# A minibinder for a bacterial DUF86 domain-containing protein

An isoleucine lies at the middle of a largely helical site on this bacterial DUF86 domain-containing protein, a hydrophobic side chain with glutamates and lysines nearby. An 84-residue minibinder faced it with its second and third helices and a loop.

Target sequence: MPDLEIIEKRIASFIEDLQNLKKYQNVTAEDIKKDKDILWILERGIYLLIQNLLDMLAHIVSADFNEKWDSYSDINEILVKHSMITEEDKMVLNQMAGFRNRLSHEYLSLDTNVLINIINNRLTDFSKFLLIIKNYCNL

Starting binder: SKEEKEAREVIKELKALVKETKAKVKELRAQGIKPTPDPMKKSEEEASKLFKKADKVFKKLKNKKLRKEIIDLMIELLNAAQGI

Computed backbone of the complex, before any changes:
Amino acid sequence: MPDLEIIEKRIASFIEDLQNLKKYQNVTAEDIKKDKDILWILERGIYLLIQNLLDMLAHIVSADFNEKWDSYSDINEILVKHSMITEEDKMVLNQMAGFRNRLSHEYLSLDTNVLINIINNRLTDFSKFLLIIKNYCNL
Amino acid sequence: SKEEKEAREVIKELKALVKETKAKVKELRAQGIKPTPDPMKKSEEEASKLFKKADKVFKKLKNKKLRKEIIDLMIELLNAAQGI
């Protein structure tokens, strides 16, 4: 059984962070050229959002599935094995882990167009996984 | 307690905003308009303010039942604003 108080606090923080990123929906490459602080905000916000999501899932795997793992990719495989997510969900989560890994390196970043696409078109993926976690924890 | 009274007030506000947000989405869909950020701008601004208020109350709150209700409503509001 995962620690529900930890999950609840992470969900509350996740929602606030997601809502802060929604303020930048409709952002354009021109907006970023005019104000590079937007780039930093988007990169950090997306990184923290993905990290929080994957950490909640890792906590569930460790608490309930009694399986060893070394990477987020291992976590996502275990989630499919136990029918918490679909194969399609796993592919999306693995993409998210890849985005996080690129954002965690000083010399790597996502292409500006990729960031714009995430902000404008992919934030609902985060809401979907949040709902999956909520339902699994019976919150 | 003071914290529980604040929580019940926030819960009332969350329920009201969920209802208003769902009604806005229904209105937009009847007009053939997708509930994307521009048509939903006011609803998103209201949700953002209320999420910040709810988070402050949530962090002080020990009552597990009220904590769960706040989290459930915050998720419901998030999804309502996205048309889910």
């Amino acid at each position: 059984m995962p620690d529900l108080e930890i999950i609840e606090k992470r969900i509350a923080s996740f929602i606030e962070d997601l809502q802060n990123l929604k303020k930048y929906q409709n952002v354009t490459a021109e907006d970023i050229k005019k104000d590079k602080d937007i780039l930093w905000i988007l990169e950090r916000g997306i990184y923290l959002l993905i990290q929080n999501l994957l950490d909640m899932l890792a906590h569930i795997v460790s608490a309930d599935f009694n399986e060893k793992w070394d990477s987020y990719s291992d976590i996502n495989e275990i989630l499919v094995k136990h029918s918490m997510i679909t194969e399609e969900d796993k592919m999306v989560l693995n993409q998210m882990a890849g985005f996080r890994n690129r954002l965690s390196h000083e010399y790597l970043s996502l292409d500006t167009n990729v960031l714009i696409n995430i902000i404008n078109n992919r934030l609902t993926d985060f809401s979907k996984f949040l709902l999956i976690i909520k339902n699994y924890c019976n919150l | 307690s003071k914290e529980e009274k604040e929580a019940r007030e926030v819960i009332k506000e969350l329920k009201a905003l969920v209802k208003e947000t769902k009604a806005k989405v229904k209105e937009l869909r009847a007009q053939g308009i997708k509930p994307t950020p521009d048509p939903m701008k006011k609803s998103e601004e209201e949700a953002s303010k209320l999420f910040k208020k709810a988070d402050k109350v949530f962090k002080k709150l020990k009552n597990k039942k009220l904590r769960k209700e706040i989290i459930d409503l915050m998720i419901e509001l998030l999804n309502a604003a996205q048309g889910i």

All structures were predicted, and all changes in binding were computed from them rather than measured. That isoleucine is target I15; below, residues belong to the binder unless assigned to the target.

## Variant 1: D38H, D72N and N79Q

The predicted effect of D38H, D72N and N79Q was that binding became neither stronger nor weaker. Loop residue D38 lost its hydrogen bond to target N26, and D72 in helix 3 lost its salt bridge to target K134. Position 79 still only grazed the target. Neither polar link appeared essential, and the starting design remained the current lead.

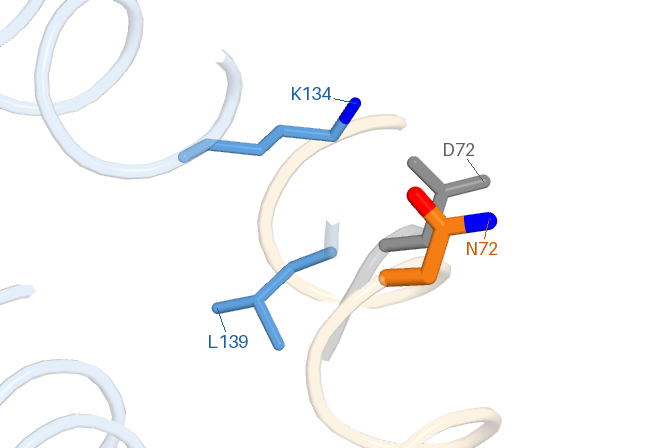
D72N beside target K134 and L139, with the old side chain gray, the new one orange and target residues blue. Here and below, any dashes link polar atoms that lie close in one sampled model; only those that persist from model to model count as bonds in the text.

## Variant 2: E44D, I75T and I84G

E44D, I75T and I84G were predicted to make the binder less potent than the current lead. In helix 2, E44 had bonded to target Q19 and K22; in helix 3, I75 had rested against target I11 and K134. I84 had no stable contact. The variant could not be placed reliably, but a shorter acid and a smaller, more polar residue at 75 may have fitted poorly.

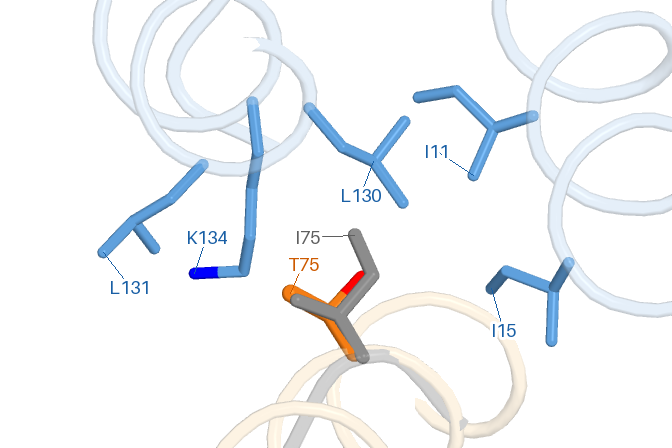
I75T overlaid on the earlier pose, near target I11, L130 and K134.

## Variant 3: M74I

With M74I, the binder was expected to grip the target worse. M74 in helix 3 had lain against target A12 and I15. No dependable complex emerged, but isoleucine branches close to the backbone and perhaps could not match methionine's flexible reach. Hydrophobicity alone seemed insufficient here.

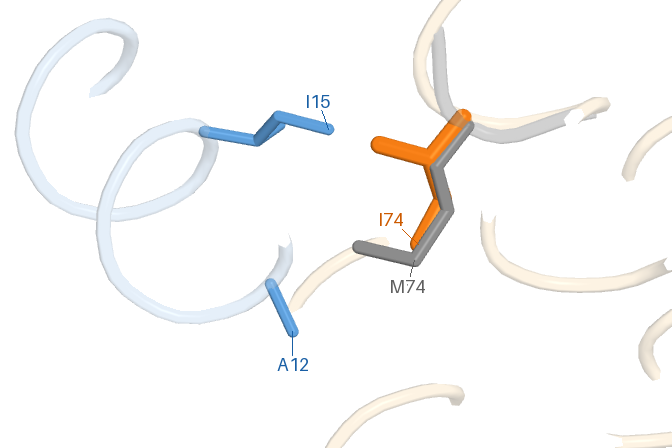
M74I superimposed on the earlier pose, beside target A12 and I15.

## Variant 4: P37H, D38H and S48Q

The computed effect of P37H, D38H and S48Q was weaker binding. Loop residues P37 and D38 had met target Q25 and N26, while S48 in helix 2 had hydrogen-bonded to target Q19. The new contacts were uncertain. Since variant 1 had tolerated D38H, suspicion fell on losing the rigid proline or lengthening the serine.

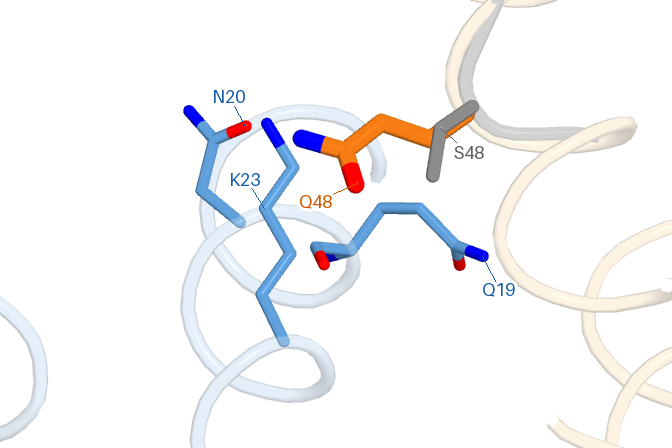
S48Q laid onto the earlier pose, with target Q19, N20 and K23.

## Variant 5: D38L, M74I and I75E

D38L, M74I and I75E rendered the binder less potent in the model, with no trustworthy placement. Leucine could not keep the side-chain hydrogen bond to target N26, and glutamate would bring charge toward hydrophobic target I11. However, M74I had been unfavorable alone, so the cost of the other mutations remained unknown.

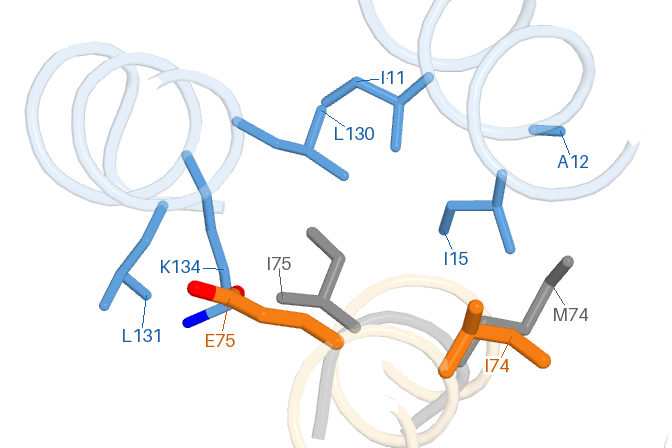
I75E and M74I on the earlier pose, near target I11, A12, I15 and K134.

## Variant 6: E44S, F51L and Q82Y

With E44S, F51L and Q82Y, the predicted grip worsened. E44 had paired with target K22, F51 in helix 2 had covered target I15 and Q19, and Q82 in helix 3 had hydrogen-bonded to target S127. A bulky tyrosine may have suited that polar spot poorly, but without a reliable structure no mutation could be singled out.

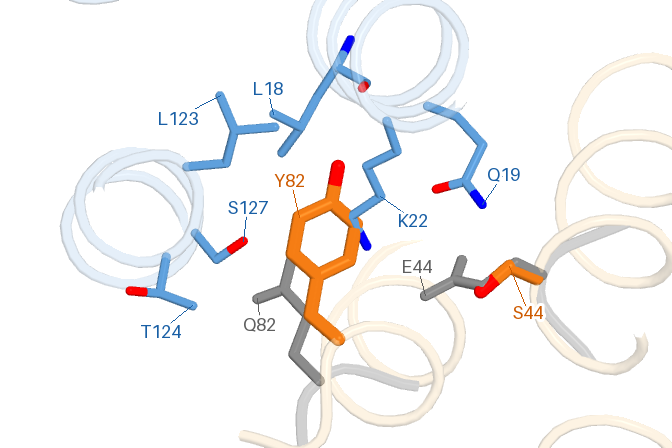
Q82Y and E44S overlaid on the earlier pose, with target Q19, K22, T124 and S127.

## Variant 7: K52R

The expected effect of K52R was that binding weakened. K52 in helix 2 had sat near target K23, another positive charge. Arginine kept that charge on a larger group, possibly aggravating the mismatch, although its placement was too uncertain to tell.

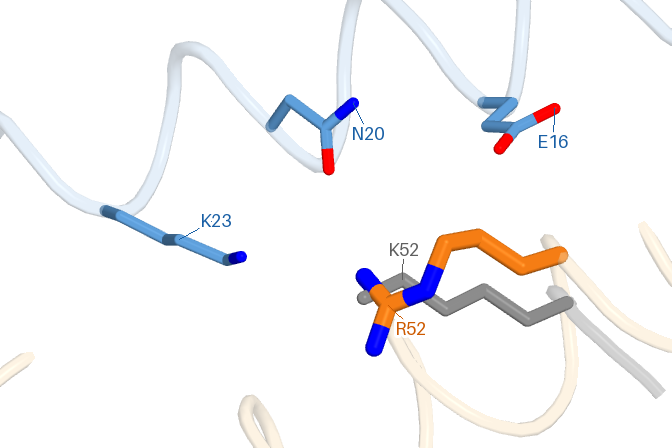
K52R with target E16, N20 and K23.

## Variant 8: D55K

D55K was predicted to make the binder far more potent than the current lead. In helix 2, D55 had held a negative charge near target E16. Lysine instead formed a salt bridge with that glutamate and lay against target S13, hydrogen-bonding to it. Turning repulsion into attraction probably explained the gain, which came despite lost hydrogen bonds from D38 and S48. This variant became the current lead.

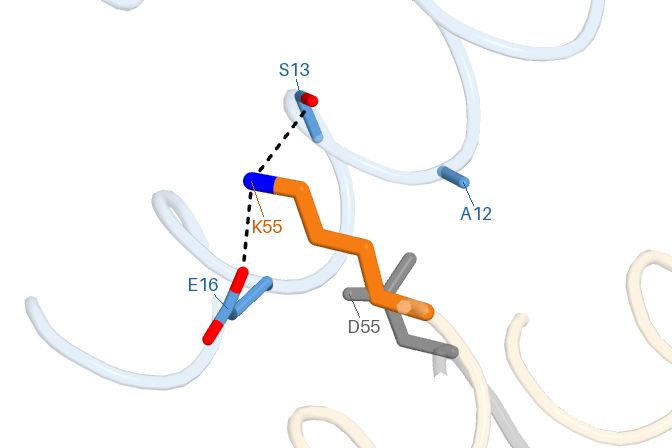
D55K beside target A12, S13 and E16.

## Variant 9: E44F, F51E and I71R

With E44F, F51E and I71R, the modelled grip was far worse, and no convincing complex formed. F51 had covered target I15, E16 and Q19, while I71 in helix 3 had met target E8 and I11. Charging these packing positions plausibly disrupted the hydrophobic center, and F44 could not reproduce the side-chain hydrogen bond to target Q19.

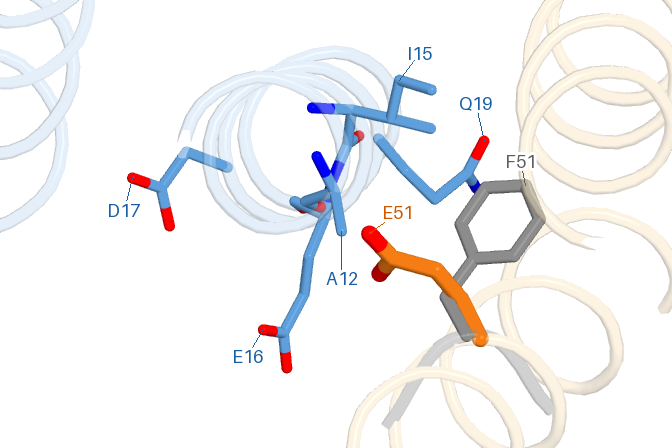
F51E superimposed on the earlier pose, near target I15, E16 and Q19.

## Variant 10: L78M

The predicted result of L78M was weaker binding. In helix 3, methionine kept leucine's contacts with target I15 and L18 and reached target S127 and L130, but gave up target Q19 and a backbone hydrogen bond to target K22. A47 and S48 also lost packing, suggesting that the longer side chain shifted how helix 2 sat.

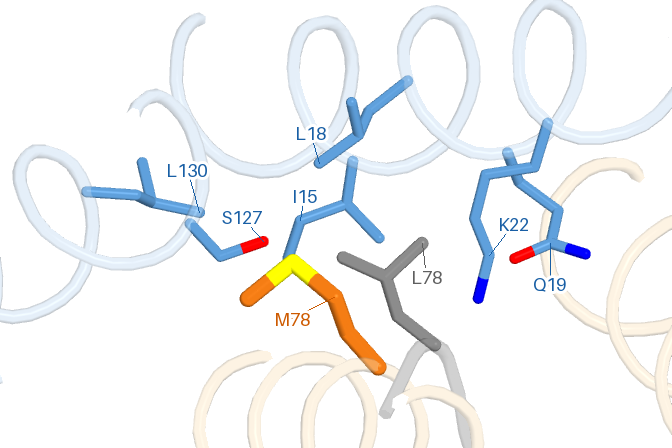
L78M among target I15, L18, Q19, K22, S127 and L130.

## Variant 11: A47L

A47L left the binder about as potent as the current lead in the prediction. Both side chains touched target Q19 from helix 2, so the extra bulk found no new partner. Packing gained by I71 and I75 may have offset polar links lost elsewhere. The mutation was not kept.

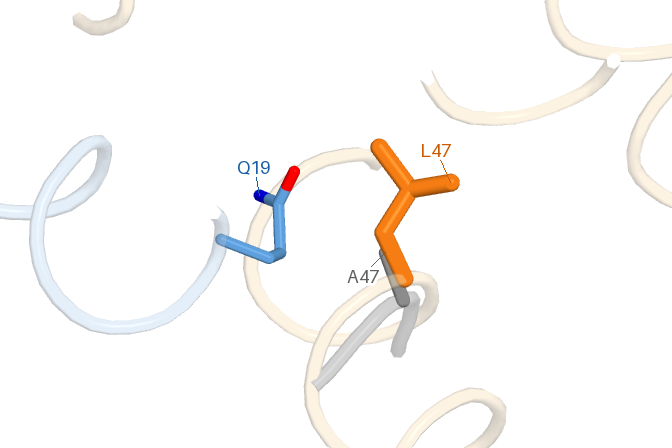
A47L next to target Q19.

## Variant 12: T36D, E44S and R67K

With T36D, E44S and R67K, the binder was expected to grip about the same. Loop residue D36 gained a hydrogen bond to target N26. S44 lost the side-chain bond to target Q19 but kept the backbone one and touched target K23, while K67 in helix 3 preserved the salt bridge to target E8. These exchanges apparently balanced, and none was carried forward.

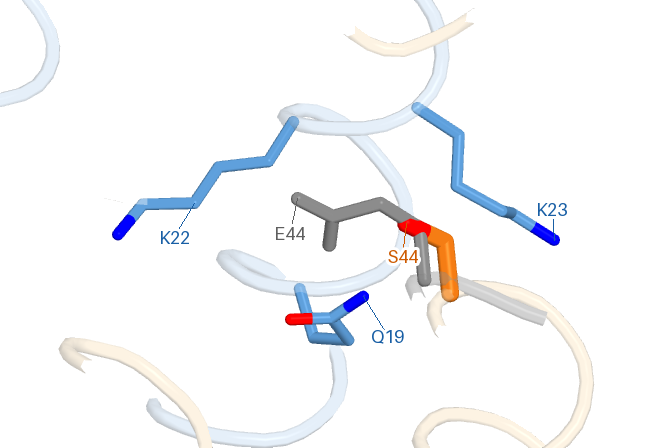
E44S with target Q19, K22 and K23.

## Variant 13: D72S

The computed effect of D72S was much stronger binding. Aspartate had formed a salt bridge with target K134, whereas serine only brushed target K134 and L139. Elsewhere, D38 and S48 regained hydrogen bonds to target N26 and Q19, and some helix 2 packing disappeared.

The binder may have settled differently, but the contacts did not explain so large a gain. Removing this charge with asparagine, alongside other mutations in variant 1, had brought no benefit. The current lead now carried D55K and D72S.

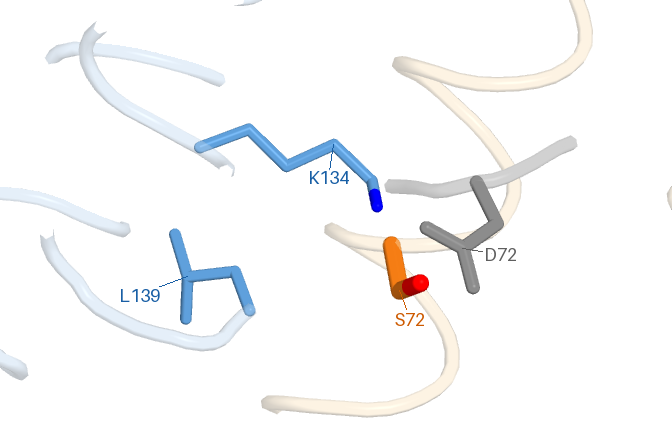
D72S beside target K134 and L139.

## Variant 14: E44N, K55Y and Q82M

E44N, K55Y and Q82M were predicted to render the binder far less potent. N44 replaced the salt bridge to target K22 with a hydrogen bond and lost target Q19. Y55 still touched target A12 but lost target S13 and E16. M82 traded a hydrogen bond to target S127 for packing against target L18, K22 and T124. Lost charge pairing was a plausible cause, consistent with variant 8.

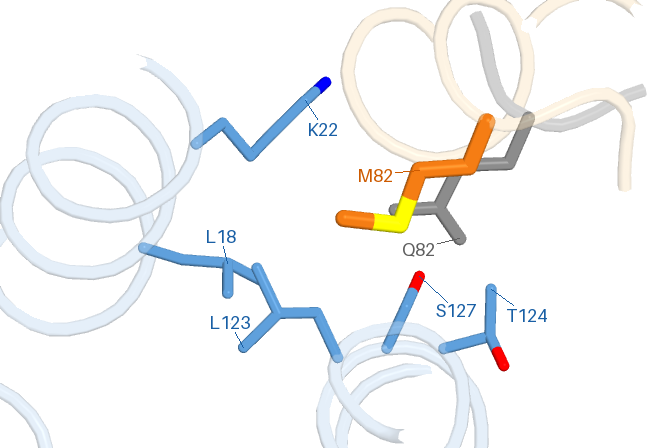
Q82M among target L18, K22, T124 and S127.

## Variant 15: F51L, L78V and Q82S

With F51L, L78V and Q82S, the modelled binder gripped the target better. L51 retained contact with target I15 and Q19, V78 leaned on target I15 where leucine had met target L18, and S82 hydrogen-bonded to target K22 as well as S127. Smaller side chains may have let the helices seat more comfortably together.

No individual mutation could take the credit, particularly as F51L had also appeared in the unfavorable variant 6. All three entered the current lead.

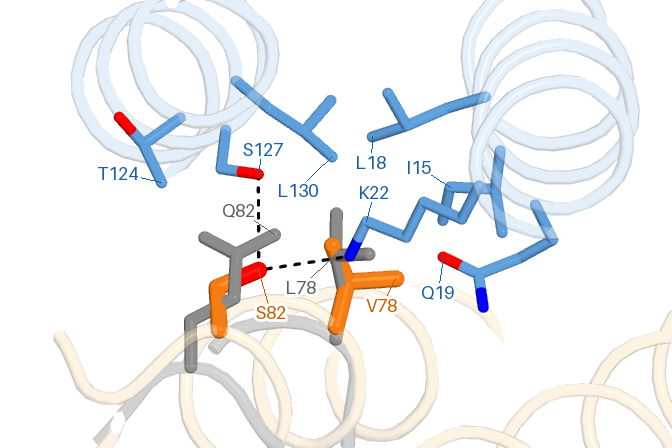
L78V and Q82S with target I15, L18, K22 and S127.

## Variant 16: E44N, R67K and I75Q

The expected effect of E44N, R67K and I75Q was much weaker binding, and the variant had no reliable placement. E44 had engaged target Q19 and K22, R67 had been near target K9, and I75 had nestled against target I11, L130 and K134. Since variant 12 had tolerated R67K, the likelier causes were a polar amide in that hydrophobic patch and the change at 44.

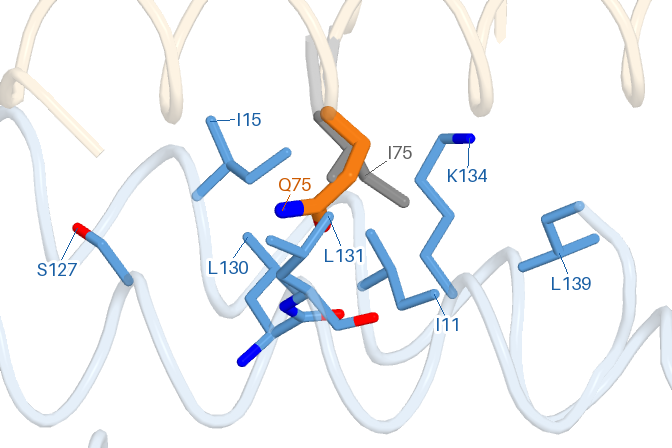
I75Q laid onto the earlier pose, near target I11, L130 and K134.

## What the predictions favor

The best design overall was variant 15, carrying F51L, D55K, D72S, L78V and Q82S. It was predicted to bind far better than the start, with a confidently modelled interface.

Final binder: SKEEKEAREVIKELKALVKETKAKVKELRAQGIKPTPDPMKKSEEEASKLLKKAKKVFKKLKNKKLRKEIISLMIELVNAASGI

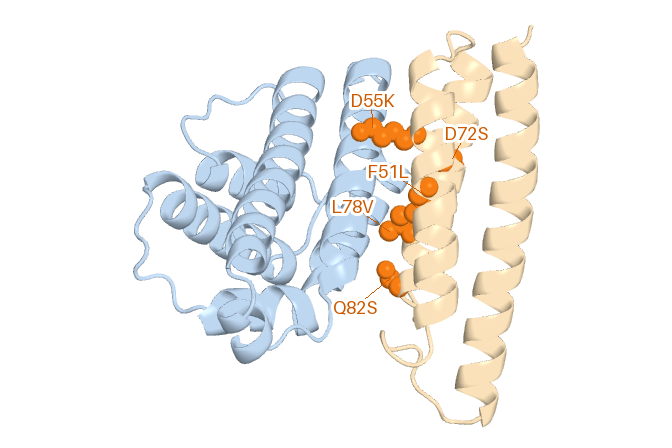
The final complex, with the target pale blue, the binder pale orange and side chains that differ from the start as orange spheres.

The predictions favored a hydrophobic center, with L51, M74 and V78 around target I15, I71 and I75 against target I11, and the unvaried F58 over target A12. Shape seemed to matter, since isoleucine at 74 and methionine at 78 each lowered predicted binding. Every combination placing a polar or charged residue at 51, 71 or 75 also fared worse, although none isolated that change.

Around this center, the clearest preferences were lysine at 55, opposite target E16, and serine rather than aspartate at 72. E44, S48 and S82 supplied polar partners for target Q19, K22 and S127, though serine at 44 was tolerated in one combination. The predictions argued against an acid facing target E16, arginine at 52 near target K23, and charge within the hydrophobic center.